Researcher: The target is a SnoaL-like domain-containing protein from Euzebya.

Target sequence: MPDSPASEPRPTNPRATVEAYFAAVNARDFDALAALFAEDATFSPVGSRDRQGRADIAAYYPPLLAGFERGTDTPTRISVADRVVTVEIGFEGRTVGGADIAFDAVDVFDIDEDGHIARLSLWYDTRDVARQVRAANG

Starting minibinder sequence: PPLSARELLDEAFDAGELTDEDFDRILDAASGGDPERKARIRANVDAFLQNQLGDSYRPASERRPGDPEPFSTPSPSAFLYLLLGLETAIRQ

Predicted structure:
Amino acid sequence: MPDSPASEPRPTNPRATVEAYFAAVNARDFDALAALFAEDATFSPVGSRDRQGRADIAAYYPPLLAGFERGTDTPTRISVADRVVTVEIGFEGRTVGGADIAFDAVDVFDIDEDGHIARLSLWYDTRDVARQVRAANG
Amino acid sequence: PPLSARELLDEAFDAGELTDEDFDRILDAASGGDPERKARIRANVDAFLQNQLGDSYRPASERRPGDPEPFSTPSPSAFLYLLLGLETAIRQ
């Protein structure tokens, strides 16, 4: 039993953490984004190498997002089962080379008891996205 | 007429492979033949691909004899990151 319940931080509910993730990504607030991950989190982005640890995960986002002059992830369906949050996403953006890119993705979050992301996997059709980028660049 | 960087990239992907020679020709075309710009674009693409693909990507200067060329049978994911990395590096 907790000895001092009034002074202990409340766990962040899983949905709130995930909403903060999309807010941070869409704002390109990389410090806020990194802080949402547990120190020892894991990250499995389809087509990119697996990552281990907050610092390794945080390094994924800035160089990738630098390739887009604009980009927005819009959660279109959020499903919560205990502390696992599955999010269907519509991405829309434009590459710095002028390609308009739109695709659907799925993110799966495991949120720990402190309200941090303990595991994230993201899934989308990388062949389709490559085709969109290829078709516009010339 | 000489092929653009984009046209060279398209040829390599249609062929199902991108050799080190193909990659060098793409960088030549992307740099307009400027050696300093070519070196900068190459360094930025290498750093991006190493970050995204990890040990699956070794720049030609870091490979040992017998190491496979990273795009001899490129997956759609490797191709995507090559396109994004090149596009970003050209504009930096």

Modeller: Every structure and binding effect discussed here is computed rather than measured.

Researcher: The binder's L80, in helix 4, rests against target residues Y124, T126, V129 and A130. Is the L80Y variant worth synthesizing if my goal is tighter binding?

Modeller: No, it is predicted to bind worse, so the starting design remains the parent sequence. Tyrosine keeps T126, V129 and A130 but loses Y124, while binder L84 picks up target G67. The larger ring with its polar hydroxyl probably fits this patch less well than an aliphatic side chain.

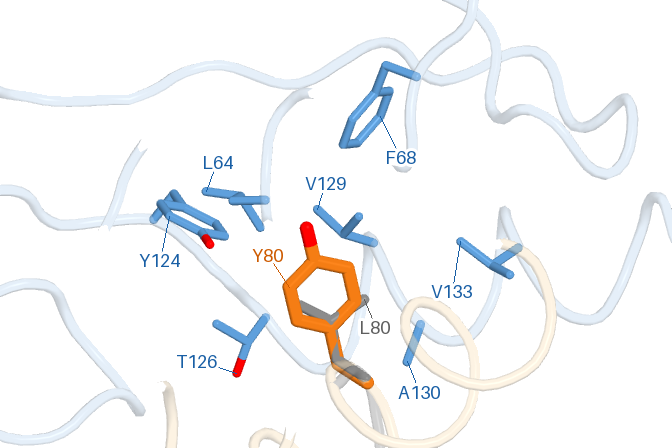
L80Y is shown with the old side chain in gray, the new one in orange, and target residues including Y124, T126, V129 and A130 in blue. Only one of the repeated predictions is pictured each time, with dashes for its possible hydrogen bonds; the text follows the consensus of the predictions, so the two can differ.

Researcher: One turn along, binder L84 touches the target's F68. I only have budget for variants that improve binding. Does L84F qualify?

Modeller: It doesn't; predicted binding goes down, and leucine stays. Phenylalanine reaches target L64, G67 and T95 as well as F68. Elsewhere, binder R6 gains a hydrogen bond to the target's A136 backbone, but target N137 loses its packing with R6 and its hydrogen bond with binder E87. The bulkier ring may nudge the binder out of position despite touching more residues.

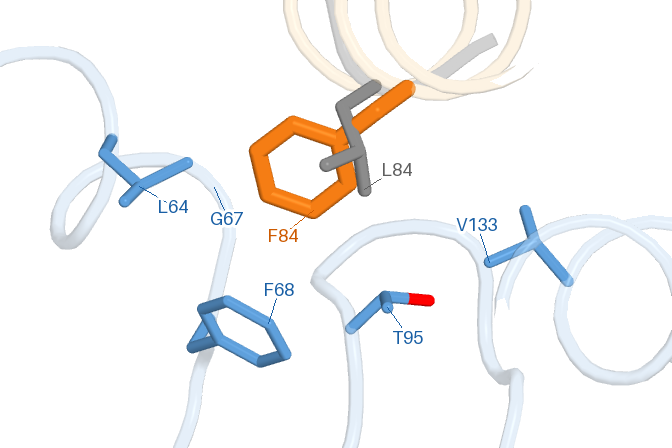
L84F is shown among target L64, G67, F68 and T95.

Researcher: E11, in the binder's helix 1, has no lasting contact with the target. Does E11Q tend to improve or spoil binding?

Modeller: It seems to do neither in the predictions, so the parent sequence stands. Glutamine also stays clear of the target, and binder R91 slips off target G97. The charge at position 11 probably lies too far from the interface to matter.

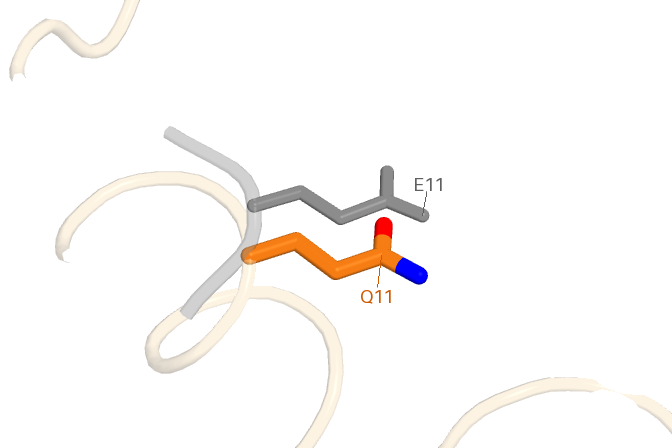
E11Q is shown with no target residue close enough to draw.

Researcher: In the same helix, R6 hydrogen-bonds to the backbone of target R134 and N137, and lies against both and G138. Does R6F make the binder less effective?

Modeller: No, it is modelled as about equally effective, and the swap is not kept. Phenylalanine touches only N137, with no hydrogen bonds, and binder R91 again loses target G97. That suggests the arginine's bonds near the end of the target chain add little net benefit.

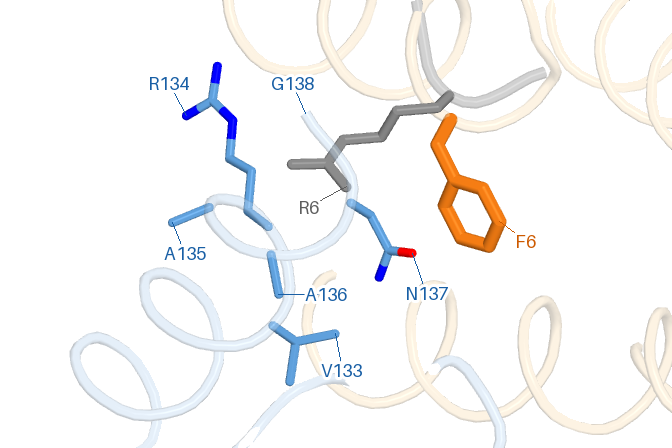
R6F is shown beside target R134, N137 and G138.

Researcher: Binder S77, in helix 4, sits against target G47 and T126 and hydrogen-bonds to T126. For S77P, which way does binding move, if at all?

Modeller: No directional change is predicted, so serine stays. Proline touches both residues without the hydrogen bond, while target N137 loses its packing with binder R6 and its bond to E87. A compact shape may matter more here than a hydroxyl, and proline is often tolerated near the start of a helix.

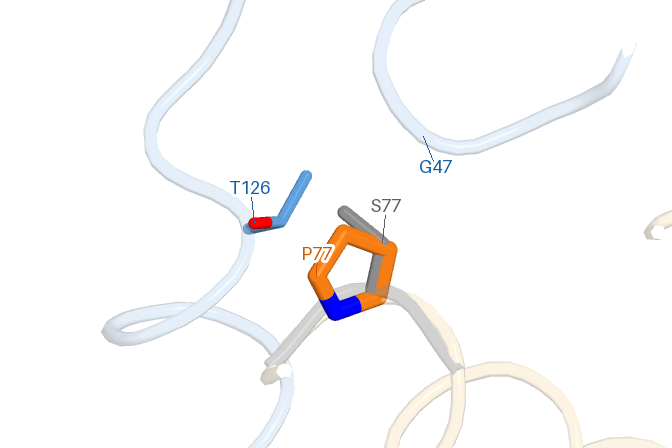
S77P is shown with target G47 and T126.

Researcher: Q52, in the binder's helix 3, hydrogen-bonds to target S48 through both side chain and backbone, and pairs backbone to backbone with target R49. Does Q52F do anything to binding at all?

Modeller: Not really; it is computed to be neutral and is not carried forward. The backbone bonds survive, and the ring trades the side-chain bond for contact with target Y60, P63 and L64. Nearby, binder F48 loses target L64, binder N51 loses its bond to target A59, and binder Y81 loses target G47. The gains and losses plausibly cancel.

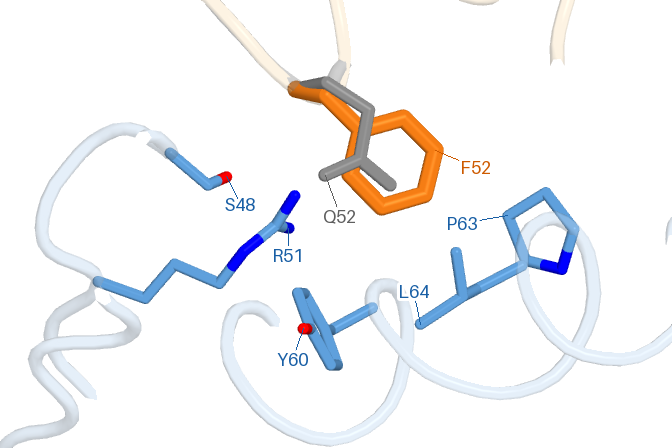
Q52F is shown near target S48, Y60, P63 and L64.

Researcher: Back at binder L80, which contacts target Y124, T126, V129 and A130, is L80I worth making for tighter binding?

Modeller: Yes, likely worth it: predicted binding improves, and this variant becomes the parent sequence. Isoleucine itself touches only V129 and A130. However, binder P76 now meets target T126 and binder L84 meets target T95, while binder S77 loses its bond to T126 and R91 leaves target G97. Branching closer to the backbone may let helix 4 settle better than leucine or tyrosine allows, though the contacts alone don't establish that.

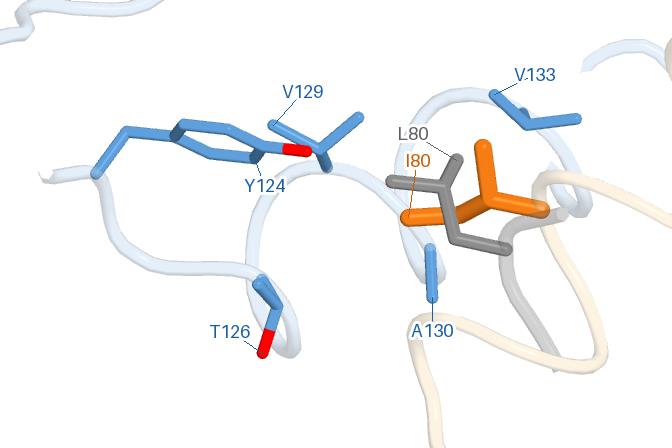
L80I is shown with target Y124, T126, V129 and A130.

Researcher: In this parent sequence, binder Q52 keeps its bonds to target S48 and R49 and also leans on Y60. Does Q52E earn a place in a budget reserved for improvements?

Modeller: It doesn't; computed binding goes down, so glutamine stays. Glutamate retains the hydrogen bonds and forms a salt bridge with target R51, but leaves Y60. Binder N51 also switches a hydrogen bond from target R51 to R49. Stripping water from a charged group may cost more than the salt bridge repays, a penalty that uncharged glutamine and phenylalanine would avoid.

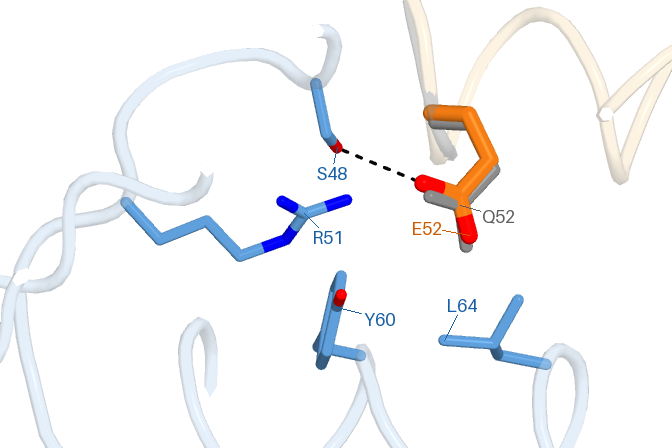
Q52E is shown near target S48, R51 and Y60.

Researcher: F79, in the binder's helix 4, lies against target R134. Would F79A tend to help or harm binding?

Modeller: Neither, according to the prediction, and the parent sequence is unchanged. Alanine makes no persistent target contact, while binder I80 gains target T126. The ring seems dispensable, perhaps because helix 1 also engages R134.

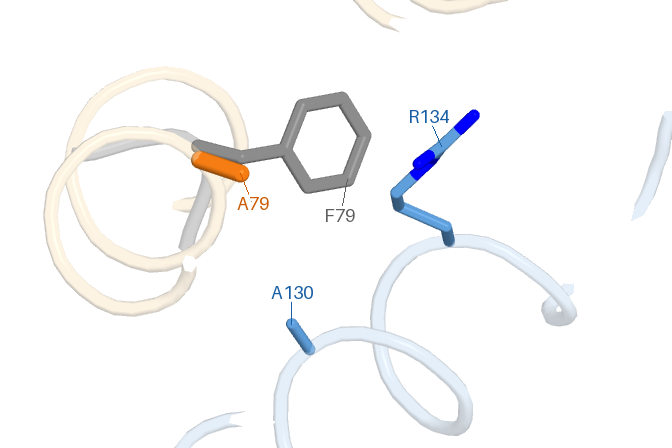
F79A is shown with target A130 and R134.

Researcher: Binder L83, a turn further along, currently touches just the target's V133. Does L83Y render the binder less effective?

Modeller: No, it is predicted to be more effective, and L83Y joins L80I in the parent sequence. Tyrosine covers both V133 and R134. In helix 1, binder R6 gains target A136, binder F13 gains target A130, and D10 exchanges its salt bridge with R134 for packing. An aromatic ring offers a broad face to arginine's long side chain, which may explain the gain, along with the adjustments in helix 1.

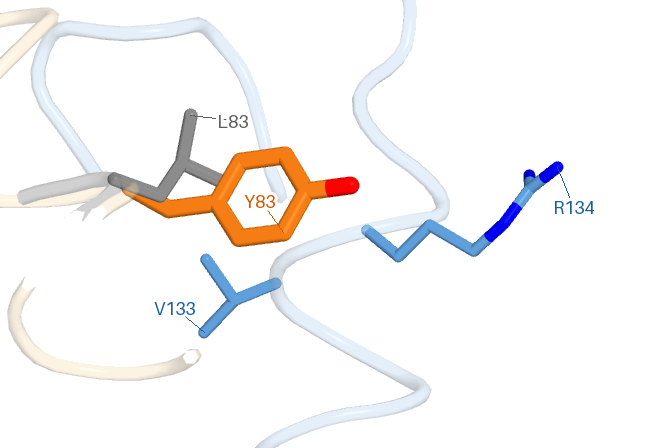
L83Y is shown with target V133 and R134.

Researcher: L53, in the binder's helix 3, only grazes target G47 and R49. What is the direction of any change with L53D?

Modeller: Downward: modelled binding deteriorates, and leucine is retained. Aspartate just brushes R49, while binder F48 loses target L64 and binder Q52 loses target Y60. The effect is probably indirect. Aspartate is charged and favors helices less than leucine, so it may unsettle the segment that presents those neighbors.

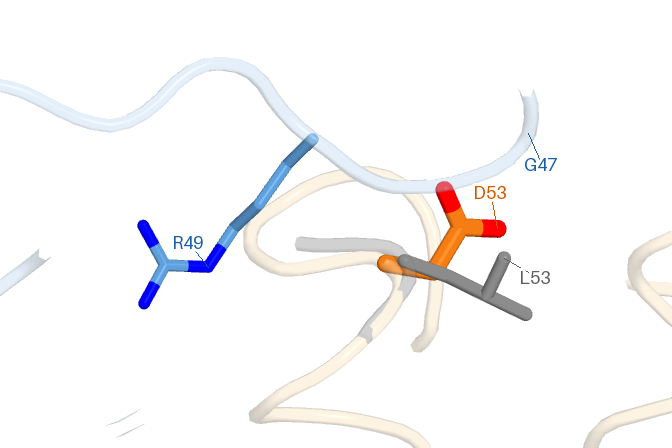
L53D is shown near target G47 and R49.

Researcher: In that same helix, F48 nestles against target P63 and L64. Does F48Y have any effect on binding?

Modeller: Not really; the prediction is neutral, so phenylalanine stays. Tyrosine holds P63 but not L64, and binder R6 and Q52 lose target A136 and Y60, respectively. Either ring appears able to cover the proline, and the added hydroxyl finds no bonding partner on the target.

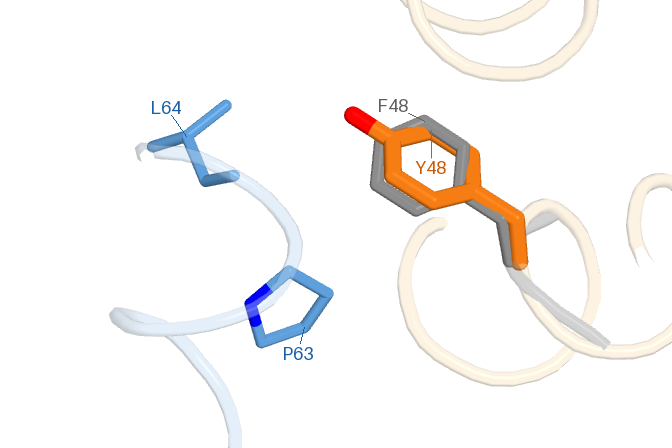
F48Y is shown with target P63 and L64.

Researcher: Binder Y81, in helix 4, contacts target G47, S48 and L64. If I want tighter binding, should I synthesize Y81F?

Modeller: Probably not; predicted binding looks unchanged, and the swap is set aside. Phenylalanine keeps G47 and S48 but drops L64, and binder Q52 comes off target Y60. The ring lying against the target loop probably does most of the work, with little owed to the hydroxyl.

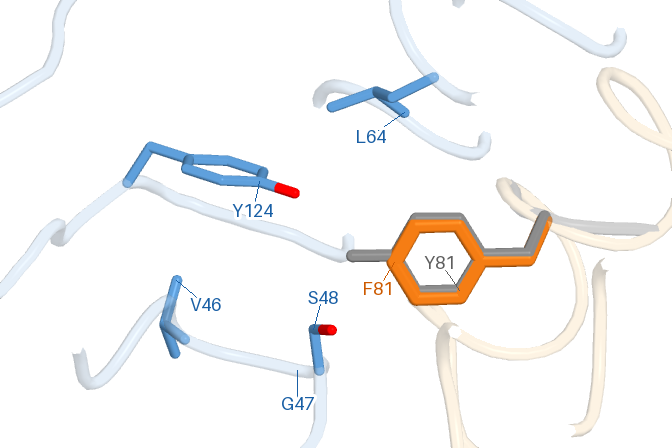
Y81F is shown beside target G47, S48 and L64.

Researcher: Further along helix 4, T88 makes only glancing contact with target A66, G67 and V96. Does T88V qualify as an improvement worth paying for?

Modeller: It doesn't; computed binding is flat, and threonine remains. Valine skims the same residues. The two side chains have similar shapes, and replacing a hydroxyl with a methyl probably matters little where contact is so light.

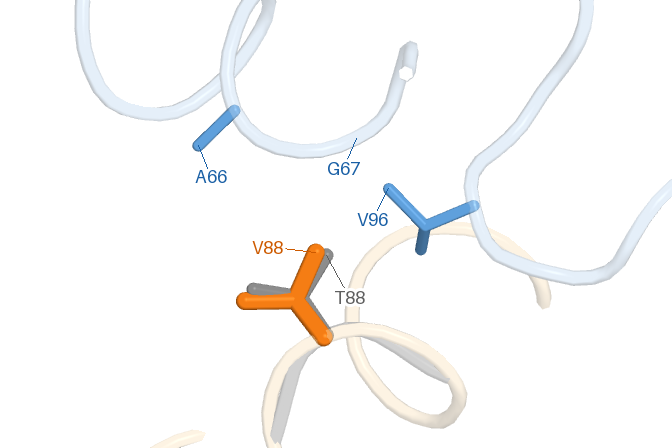
T88V is shown near target A66, G67 and V96.

Researcher: Binder S77 now hydrogen-bonds to the backbone of target G47 and sits against G47 and T126. Does S77H tend to improve binding or spoil it?

Modeller: It is expected to spoil it, so the parent sequence keeps serine. Histidine touches both residues but lacks the hydrogen bond, and binder R6 and Q52 lose target A136 and Y60, respectively. Since proline is tolerated without a hydrogen bond, albeit in an earlier parent sequence, histidine's bulk is the likelier problem.

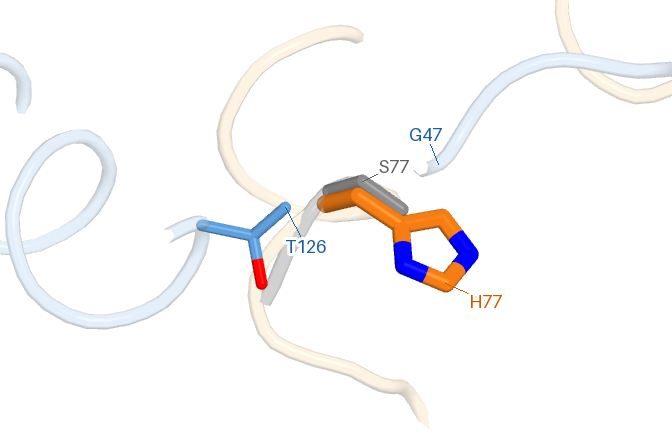
S77H is shown with target G47 and T126.

Researcher: R91, near the end of the binder's helix 4, touches target V96 and hydrogen-bonds to its backbone. Does R91A leave the binder less effective?

Modeller: No, it is about equally effective in the model, and is not adopted. Alanine no longer engages the target. Binder D10 regains its salt bridge with target R134, and binder Q52 loses target Y60. As with R6, a flexible arginine at the rim may gain little from a bond that water can also supply.

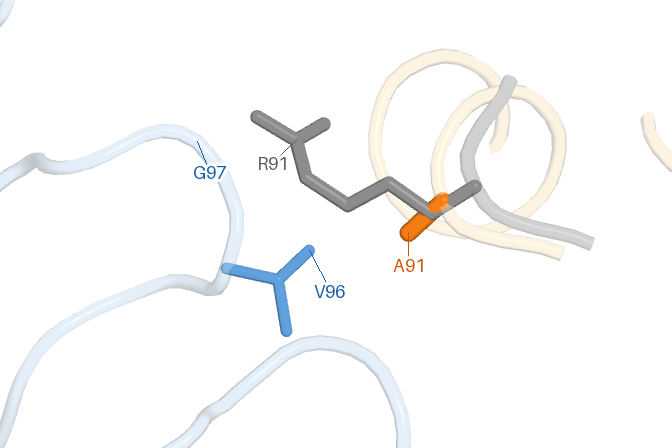
R91A is shown with target V96 and G97.

Researcher: With Y83 in place, binder I80 rests on target T126, V129 and A130. Which way, if any, does binding go with the reverse swap, I80L?

Modeller: Downward: predicted binding weakens, and isoleucine stays. Leucine keeps V129 and A130 but loses T126. Binder R6 gives up target A136 and its bond to the R134 backbone, resting on N137 instead. Binder D10 gains a salt bridge to R134 and a hydrogen bond to N137, while Q52 loses target Y60. Isoleucine is thus favored with or without Y83, which supports the idea that its shape seats the helix better.

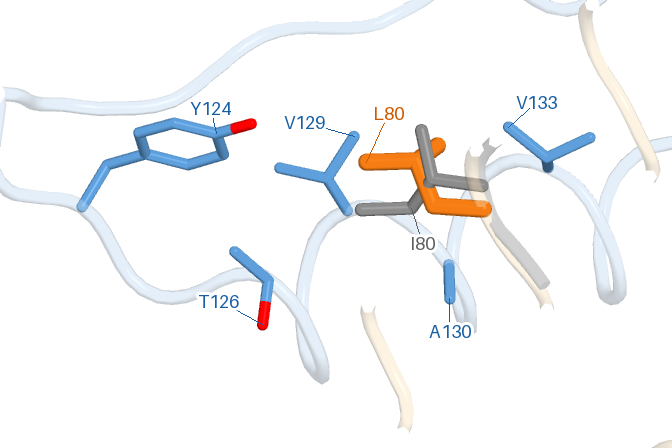
I80L is shown among target Y124, T126, V129 and A130.

Researcher: Which design comes out best overall?

Modeller: The one carrying L80I and L83Y, which is predicted to bind far better than the starting design and has a confidently modelled interface.

Final sequence: PPLSARELLDEAFDAGELTDEDFDRILDAASGGDPERKARIRANVDAFLQNQLGDSYRPASERRPGDPEPFSTPSPSAFIYLYLGLETAIRQ

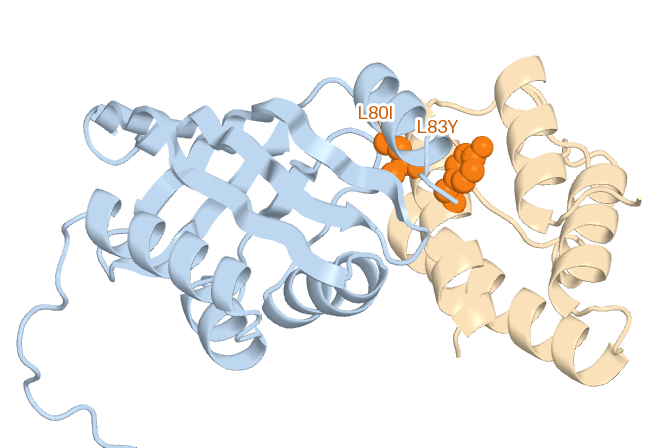
The whole final complex is shown with the target in pale blue, the binder in pale orange, and the side chains changed by L80I and L83Y as orange spheres.

Researcher: What does this target want from a binder?

Modeller: The predictions favor a closely fitted, largely hydrophobic face on helix 4. That means isoleucine at 80 against target T126, V129 and A130, tyrosine at 83 against V133 and R134, and leucine at 84 against G67, F68 and T95. Beside the target's G47, they favor a compact residue at binder position 77 and accept either tyrosine or phenylalanine at 81.

In helix 3, an aromatic ring at 48 covers target P63, while binder N51 and Q52 hydrogen-bond to the target loop at S48, R49 and R51. Position 52 does best uncharged. In helix 1, D10, F13 and D14 gather around target R134, with D14 forming a salt bridge, though no variant tests those three or N51 directly. Binder positions 6, 11, 79, 88 and 91 each tolerate the one swap tried.

The predictions argue against extra bulk at 77, 80 and 84, leucine in place of isoleucine at 80, and negative charge at 52 or 53. Here, an added contact or salt bridge does not by itself mean better predicted binding.